# Editing a minibinder against a Vibrio pilus formation protein

The target is a pilus formation protein N-terminal domain-containing protein from Vibrio.

Target sequence: MNFLSKLILPICLVTFSALGGQTIEPTSVTLTYGDSSISAEIGKDKKFAIIRNNDDEKLEFSGSVTKEYTDYIVDVLVIKDSKSNQSSSELKTTILVTKEQFDTLILIGGTNSEMFNITLK

Starting minibinder: ELFRVFLPAPTRDIQPVSSLRFTYLRDGERLSFDVYPFFDPDSDRPVAIVRGPDGSLAEVEVPANDEGFEVLIPSREELAGDLDERAARERLR

Predicted complex (target, then binder):
């Protein structure tokens, strides 16, 4: 009895793990604006933050996702400076998101020139 | 110039808290406006407090059901605002 063989029973463990997803918790939030998008991972602290800074824009996308019973309270802050047209938007939105709304575009605000939507995944 | 603003519609039971500040350039001057929607239980509809580029405050009605509303941004005229800062903060509480 000098060596462990692991070739015999891998399937049983994988099956329970693969099918045992008890809840679908969001793992990322994607911001969609115009023809662009940016995604941020939701940390263990339930917060997300990402910055895009290039020649065309500086964009800050941050917030939190907190579970409330079966739904989620999502806080979002978007600060976008457009360098090309010298305009900026500061949008703060708190919304309630249901599981049926996962993978859908959810409006958080904007103008007819540029609307901001999020998607929880 | 005319800006159409879209924000999540507040309801009586659950009011999303939202605000938009938009800053733009006009004739070499940086101007901004702010929009703060909320649900008004007295009129049973969403409304918004708007701060115009001159700093004046006005309460405007917002169409129901996630439609935007038009904010007329005058070049140098104040909005026809009838709110002071203290009254506006009480409305937004």
């Amino acid at each position: 009895m000098n060596f462990l063989s692991k070739l015999i029973l891998p399937i049983c463990l994988v099956t329970f793990s693969a099918l045992g997803g008890q809840t679908i918790e969001p793992t990322s939030v994607t911001l969609t604006y115009g023809d662009s998008s940016i995604s941020a991972e939701i940390g263990k602290d339930k917060k997300f933050a990402i910055i895009r800074n290039n020649d065309d824009e500086k964009l800050e996308f941050s917030g939190s996702v907190t579970k409330e019973y079966t739904d989620y309270i999502v806080d979002v802050l978007v600060i976008k400076d457009s360098k090309s047209n010298q305009s900026s938007s500061e949008l703060k939105t708190t919304i309630l998101v249901t599981k049926e709304q996962f993978d859908t575009l959810i409006l958080i605000g904007g103008t007819n020139s540029e609307m901001f939507n999020i998607t929880l995944k | 110039e005319l800006f159409r603003v879209f924000l999540p519609a507040p309801t009586r039971d659950i009011q999303p808290v939202s605000s938009l500040r938009f800053t733009y350039l006009r004739d070499g001057e940086r101007l901004s406006f702010d929009v703060y929607p909320f649900f008004d239980p007295d009129s049973d509809r969403p409304v918004a407090i708007v701060r115009g580029p001159d700093g004046s405050l006005a309460e405007v009605e917002v169409p129901a059901n996630d439609e935007g509303f038009e904010v007329l941004i005058p070049s140098r005229e104040e909005l026809a605002g009838d709110l002071d800062e203290r009254a506006a903060r009480e409305r937004l509480r």

All structures and outcomes here were computed rather than measured, with each effect resting on a prediction model's score for the interface.

## Step 1: F6->M, L7->R, L25->H

Binder F6, on the first strand, made a backbone hydrogen bond with target G110 and lay against target T111, N112 and M115. In the binder's next loop, L7 grazed target L91, I108 and G109, while second-strand L25 rested on target Q86.

The variant was a far poorer predicted binder, with no reliable pose. Losing the ring or putting charge near hydrophobic residues could each have contributed.

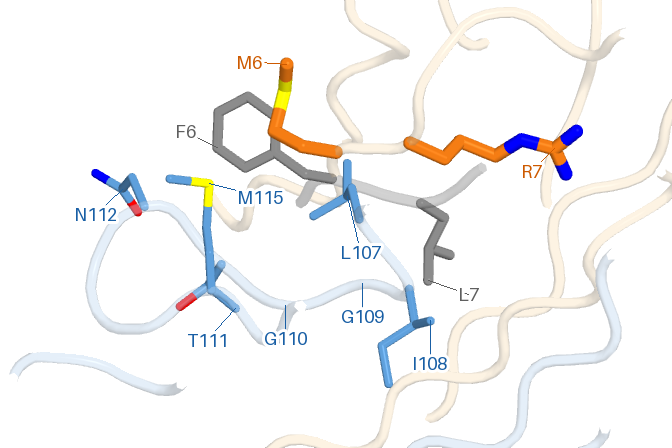
F6->M and L7->R near target L107 to N112 and M115, with old side chains gray, new ones orange and target residues blue. Throughout, dashed lines are the polar contacts of just the one model drawn; the text counts only contacts that most of the models share.

## Step 2: S19->I, Y24->S, R30->H

Binder S19 paired its backbone with target K92. Further along the second strand, Y24 brushed target Q86 and S87, and third-strand R30 brushed target Q86 and S88.

Predicted affinity decreased sharply. I19 and S24 kept those contacts, but H30 had no steady partner. New hydrogen bonds formed to target T93 and Q86, while binder V17 lost its backbone bond to target T94. The strand pairing may have been disturbed.

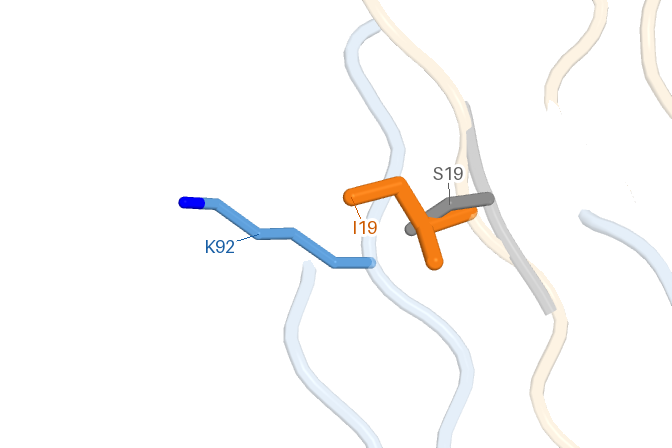
S19->I beside target K92.

## Step 3: V5->T, F6->H, F22->H

Binder V5 lightly touched target G110 and T111, next to F6 on its patch around target M115. Second-strand F22 covered target S87, S88 and S89.

Together the edits were predicted to be harmless, and the starting design remained the running best. H6 retained target G110 and M115, while H22 hydrogen-bonded to target S89 and the backbone of S88. Histidine probably fitted because it keeps a flat ring and can bond with serines.

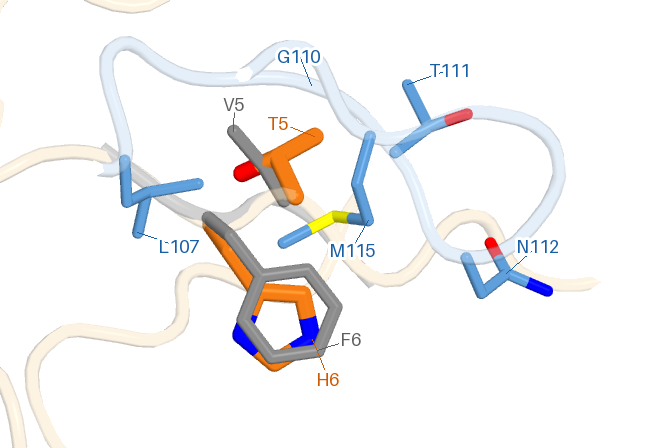
F6->H and V5->T near target L107, G110, T111, N112 and M115.

## Step 4: S18->M, R21->Q, F22->T

All these positions lay on the binder's second strand. S18 sat against target T93, R21 paired its backbone with target E90, and F22 covered the target's serines.

The result was greatly inferior by the score and had no trustworthy pose. Threonine may have been too short to replace the ring, though either other edit could have been responsible.

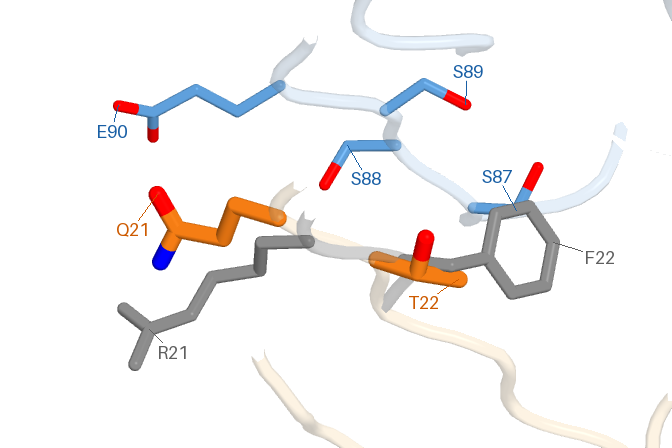
F22->T and R21->Q along target S87 to E90.

## Step 5: L7->M, P8->R, L20->V

Beside the lightly engaged L7, binder loop residue P8 nestled against target T93, I95 and I108. Second-strand L20 leaned on target L91 and G110.

The combination was predicted to be very harmful, and no dependable complex emerged. Arginine plausibly suited the isoleucines less than compact proline did, and valine shortened the reach toward target L91.

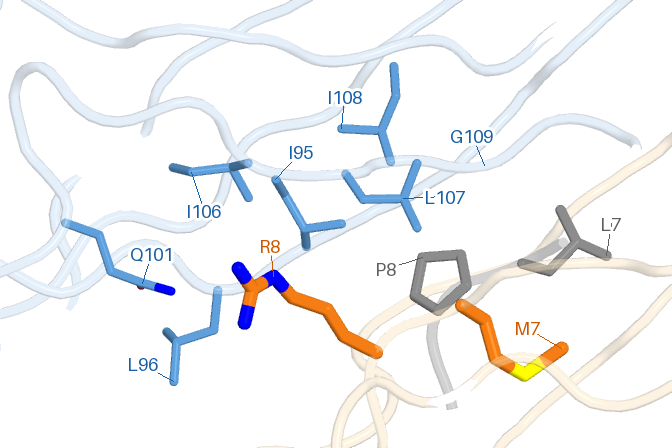
P8->R and L7->M near target I95, L96, Q101 and I106 to G109.

## Step 6: F6->T, S18->W, R21->Q

These edits replaced the binder's ring at target M115, its small residue at target T93, and its arginine opposite target E90.

Predicted affinity fell steeply, leaving the binder's placement uncertain. Threonine lacked the flat surface shared by phenylalanine and histidine, and tryptophan may have crowded the paired strands.

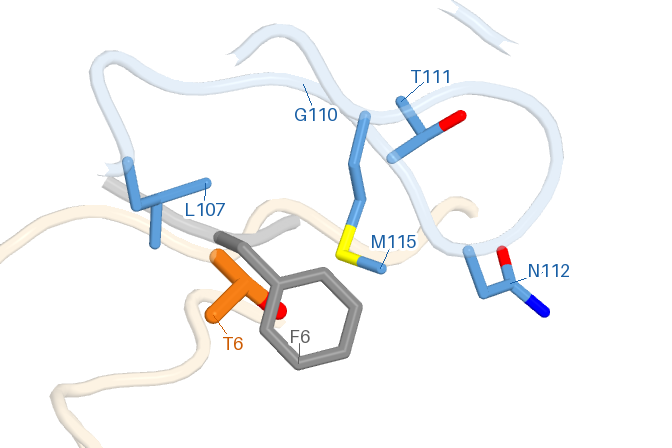
F6->T near target L107, G110, T111, N112 and M115.

## Step 7: L7->V, S18->E, T23->V

Binder L7 skimmed target I108 and G109, and S18 contacted target T93. Second-strand T23 was hydrogen-bonded to target S88, backbone to backbone.

This was a much poorer predicted binder, without a credible pose. Valine can make the same backbone bonds as threonine, so suspicion fell somewhat more on positions 7 and 18.

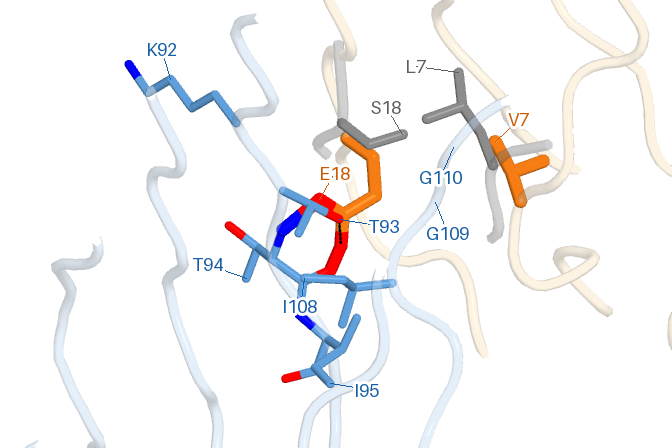
S18->E and L7->V near target K92 to I95 and I108 to G110.

## Step 8: Q15->G, L20->F, F22->L

Binder loop residue Q15 had no lasting target contact. L20 lay against target L91 and G110, and F22 against target S87 to S89.

The variant was superior by the score and became the running best, carrying all three edits forward. F20 additionally reached target T111, while L22 only grazed target S88 and S89. Binder I14 settled onto target I95 and L96, and P16 onto target T94, although V17 lost its backbone bond and S18 loosened. Glycine may have let the loop rearrange, but no edit was tested alone.

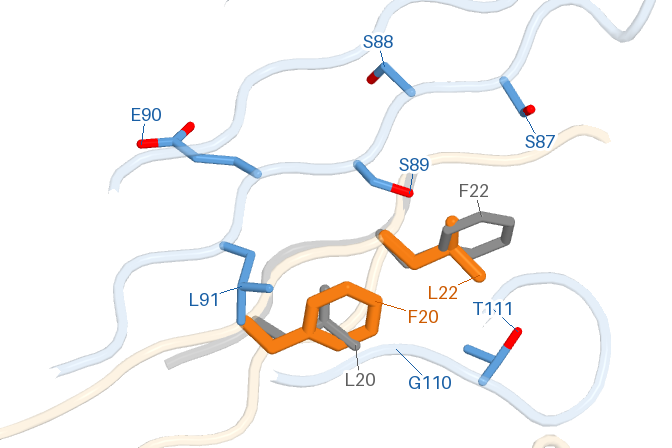
L20->F and F22->L near target S87 to L91, G110 and T111.

## Step 9: F6->P, L25->E, N65->P

Binder F6 held its backbone bond to target G110, L25 rested on target Q86, and loop residue N65 had no steady partner.

These changes were predicted to be severely harmful, with no convincing pose. Proline lacks a backbone NH, so at position 6 it probably disrupted strand pairing besides removing the aromatic ring.

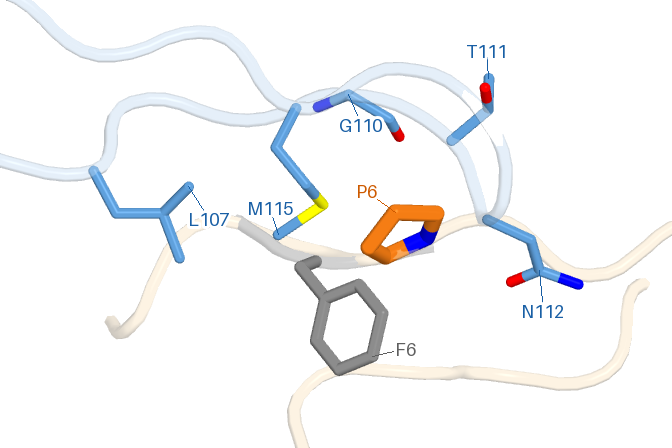
F6->P near target L107, G110, T111, N112 and M115.

## Step 10: L7->V, R21->N, R30->Y

In the running best, binder L7 skimmed target L91 and L107 to G110. R21 paired with target E90, and R30 just reached target Q86.

Predicted affinity dropped a long way, and the complex was not reliably placed. Asparagine favors strands less than arginine and gives up positive charge near target E90, though L7->V had also featured in step 7's loss.

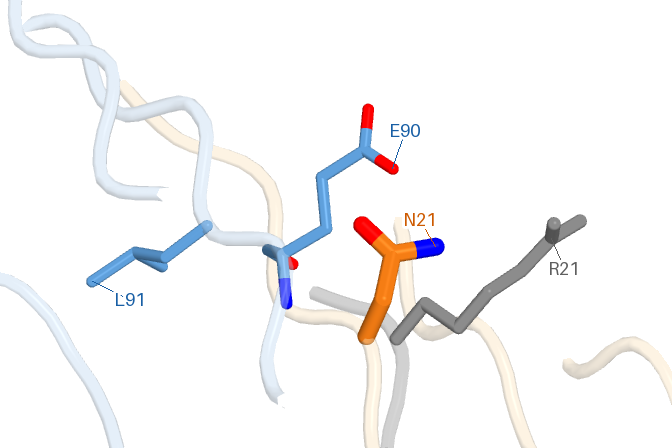
R21->N beside target E90 and L91.

## Step 11: F3->P, P8->V, L22->N

First-strand binder F3 had no stable target contact. P8 sat among target T93, I95 and I108, and L22 brushed target S88 and S89.

The design was far inferior by the score and lacked a reliable pose. Adding proline to a strand and removing it from a loop could both have reshaped the binding edge.

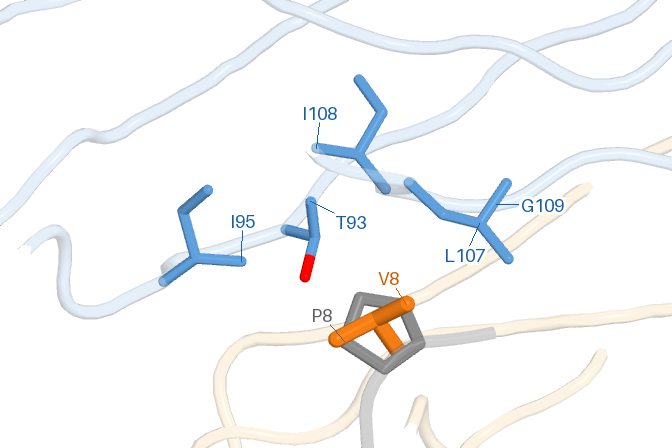
P8->V near target T93, I95 and L107 to G109.

## Step 12: S18->N, Y24->K, R30->Q

Binder S18 now only grazed target K92 to T94. Y24 lightly touched target Q86 and S87, and R30 target Q86.

The variant was a much poorer predicted binder. Yet N18 contacted target T93 and hydrogen-bonded to the backbone of target T94, and K24 settled on target S87. Q30 and binder P16 lost their contacts, but that hardly explained so large a drop.

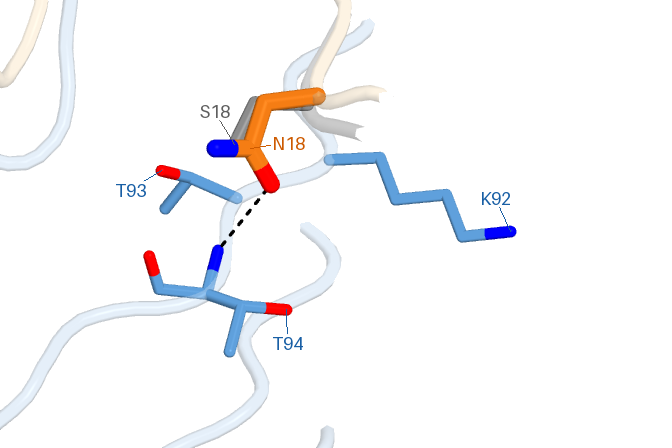
S18->N beside target K92, T93 and T94.

## Step 13: V5->L, S18->T, F20->N

Binder V5 and S18 made only glancing contacts, near target T111 and T93 respectively. F20 pressed against target L91, G110 and T111.

Predicted affinity decreased greatly, and no pose could be trusted. A small polar amide likely covered target L91 less well than leucine or phenylalanine had.

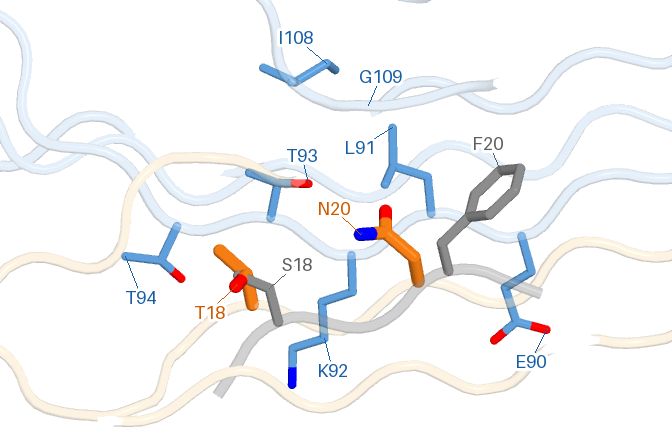
F20->N and S18->T near target E90 to T94, I108 and G109.

## Step 14: V5->L, F20->L, L25->P

Binder V5 grazed target G110 and T111, F20 lay across target L91, G110 and T111, and L25 rested on target Q86.

The edits were jointly predicted to be helpful, and this became the running best, with leucine restored at position 20. L5 remained peripheral, L20 kept target L91, and P25 covered target Q86 and S87. Binder F6 gained target L107, V17 regained its backbone bond to target T94, and S18 returned to target T93, while I14 and P16 loosened. Proline may have suited the end of the paired stretch, though its contribution was not isolated.

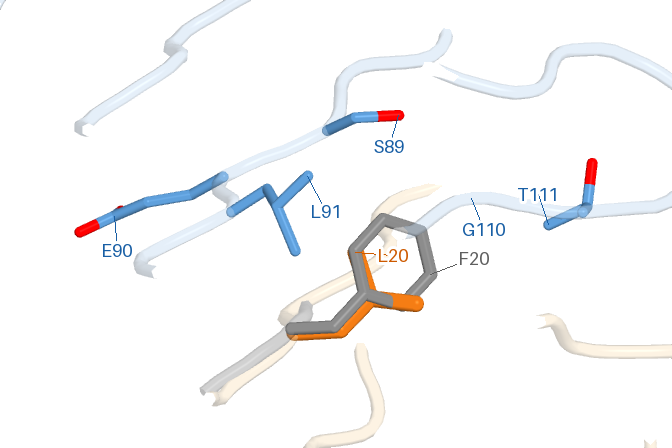
F20->L near target S89 to L91, G110 and T111.

## Step 15: L2->R, F3->E, L7->F

Binder L2 and F3, early in the first strand, had no steady target contacts. L7 skimmed target L91 and L107 to G110.

The outcome was far inferior by the score. R2 found no partner, E3 hydrogen-bonded to target T111, and F7 grazed only target L107 and G109. Binder R12 gained a salt bridge with target D71, while S18 left target T93. Replacing hydrophobic residues with charges may have unsettled the binder's fold.

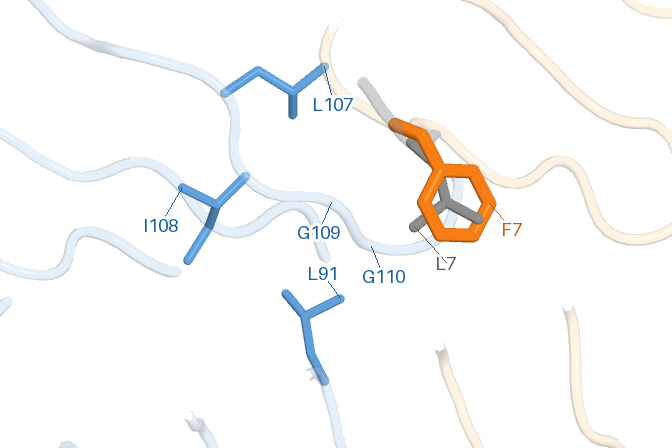
L7->F near target L91 and L107 to G110.

## Step 16: P16->A, P37->A, L57->F

Binder loop residue P16 brushed target T94 and I95. Third-strand P37 and fifth-strand L57 had no consistent target contact.

Predicted affinity declined steeply. A16 lay against target T94 and binder I14 gained contacts nearby, while A37 and F57 stayed unengaged. Binder V17 lost its backbone bond and S18 its packing, suggesting that this end of the strand had loosened.

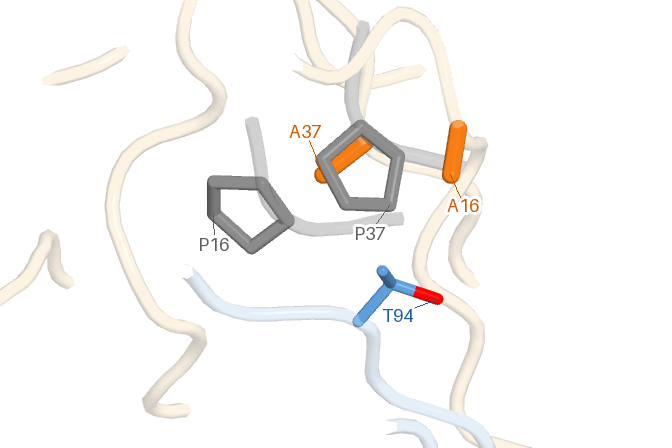
P16->A and P37->A, with target T94.

## Step 17: F3->E, L5->V, L57->F

Binder F3 and L57 had no steady target partners, and L5 lightly touched target G110 and T111.

This was a far poorer predicted binder. E3 hydrogen-bonded to target S113, V5 kept the light contacts, F57 remained unengaged, and binder F6 lost target L107. These modest shifts explained little, so effects within the binder's fold were possible.

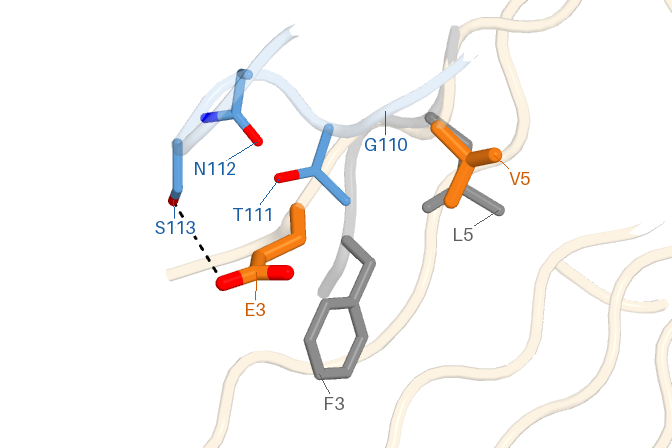
F3->E and L5->V near target G110 to S113.

## The best design

Step 14 gave the best design overall, superior to the start by the score and with a confidently predicted interface. It carried V5->L, Q15->G, F22->L and L25->P.

Final sequence: ELFRLFLPAPTRDIGPVSSLRLTYPRDGERLSFDVYPFFDPDSDRPVAIVRGPDGSLAEVEVPANDEGFEVLIPSREELAGDLDERAARERLR

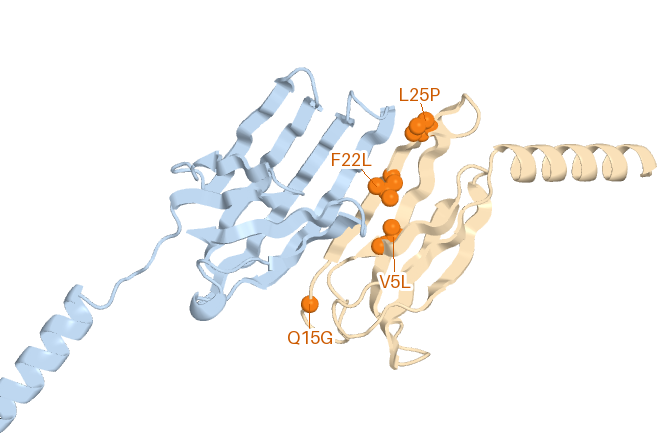
The whole final complex, with the target pale blue, the binder pale orange and side chains that differ from the start as orange spheres.

## What this target wants

The predictions favor backbone pairing along two target segments. Binder V17, S19, R21 and T23 paired with target T94, K92, E90 and S88, while binder R4 and F6 paired with target N112 and G110.

They also favor a flat ring at binder position 6 against target M115, proline at 8 against target I108, and leucine or phenylalanine at 20 against target L91. Position 22 accepted phenylalanine, leucine or histidine beside the target's serines, and position 25 accepted leucine or proline at target Q86.

Avoid proline within the paired stretches, short side chains at binder position 20, and charge at hydrophobic positions. Every variant altering binder F3, L7, S18, R21, Y24, R30 or L57 was much poorer by the score, so keeping them is the cautious choice, although those edits always came in groups. Extra hydrogen bonds did not by themselves ensure higher predicted affinity.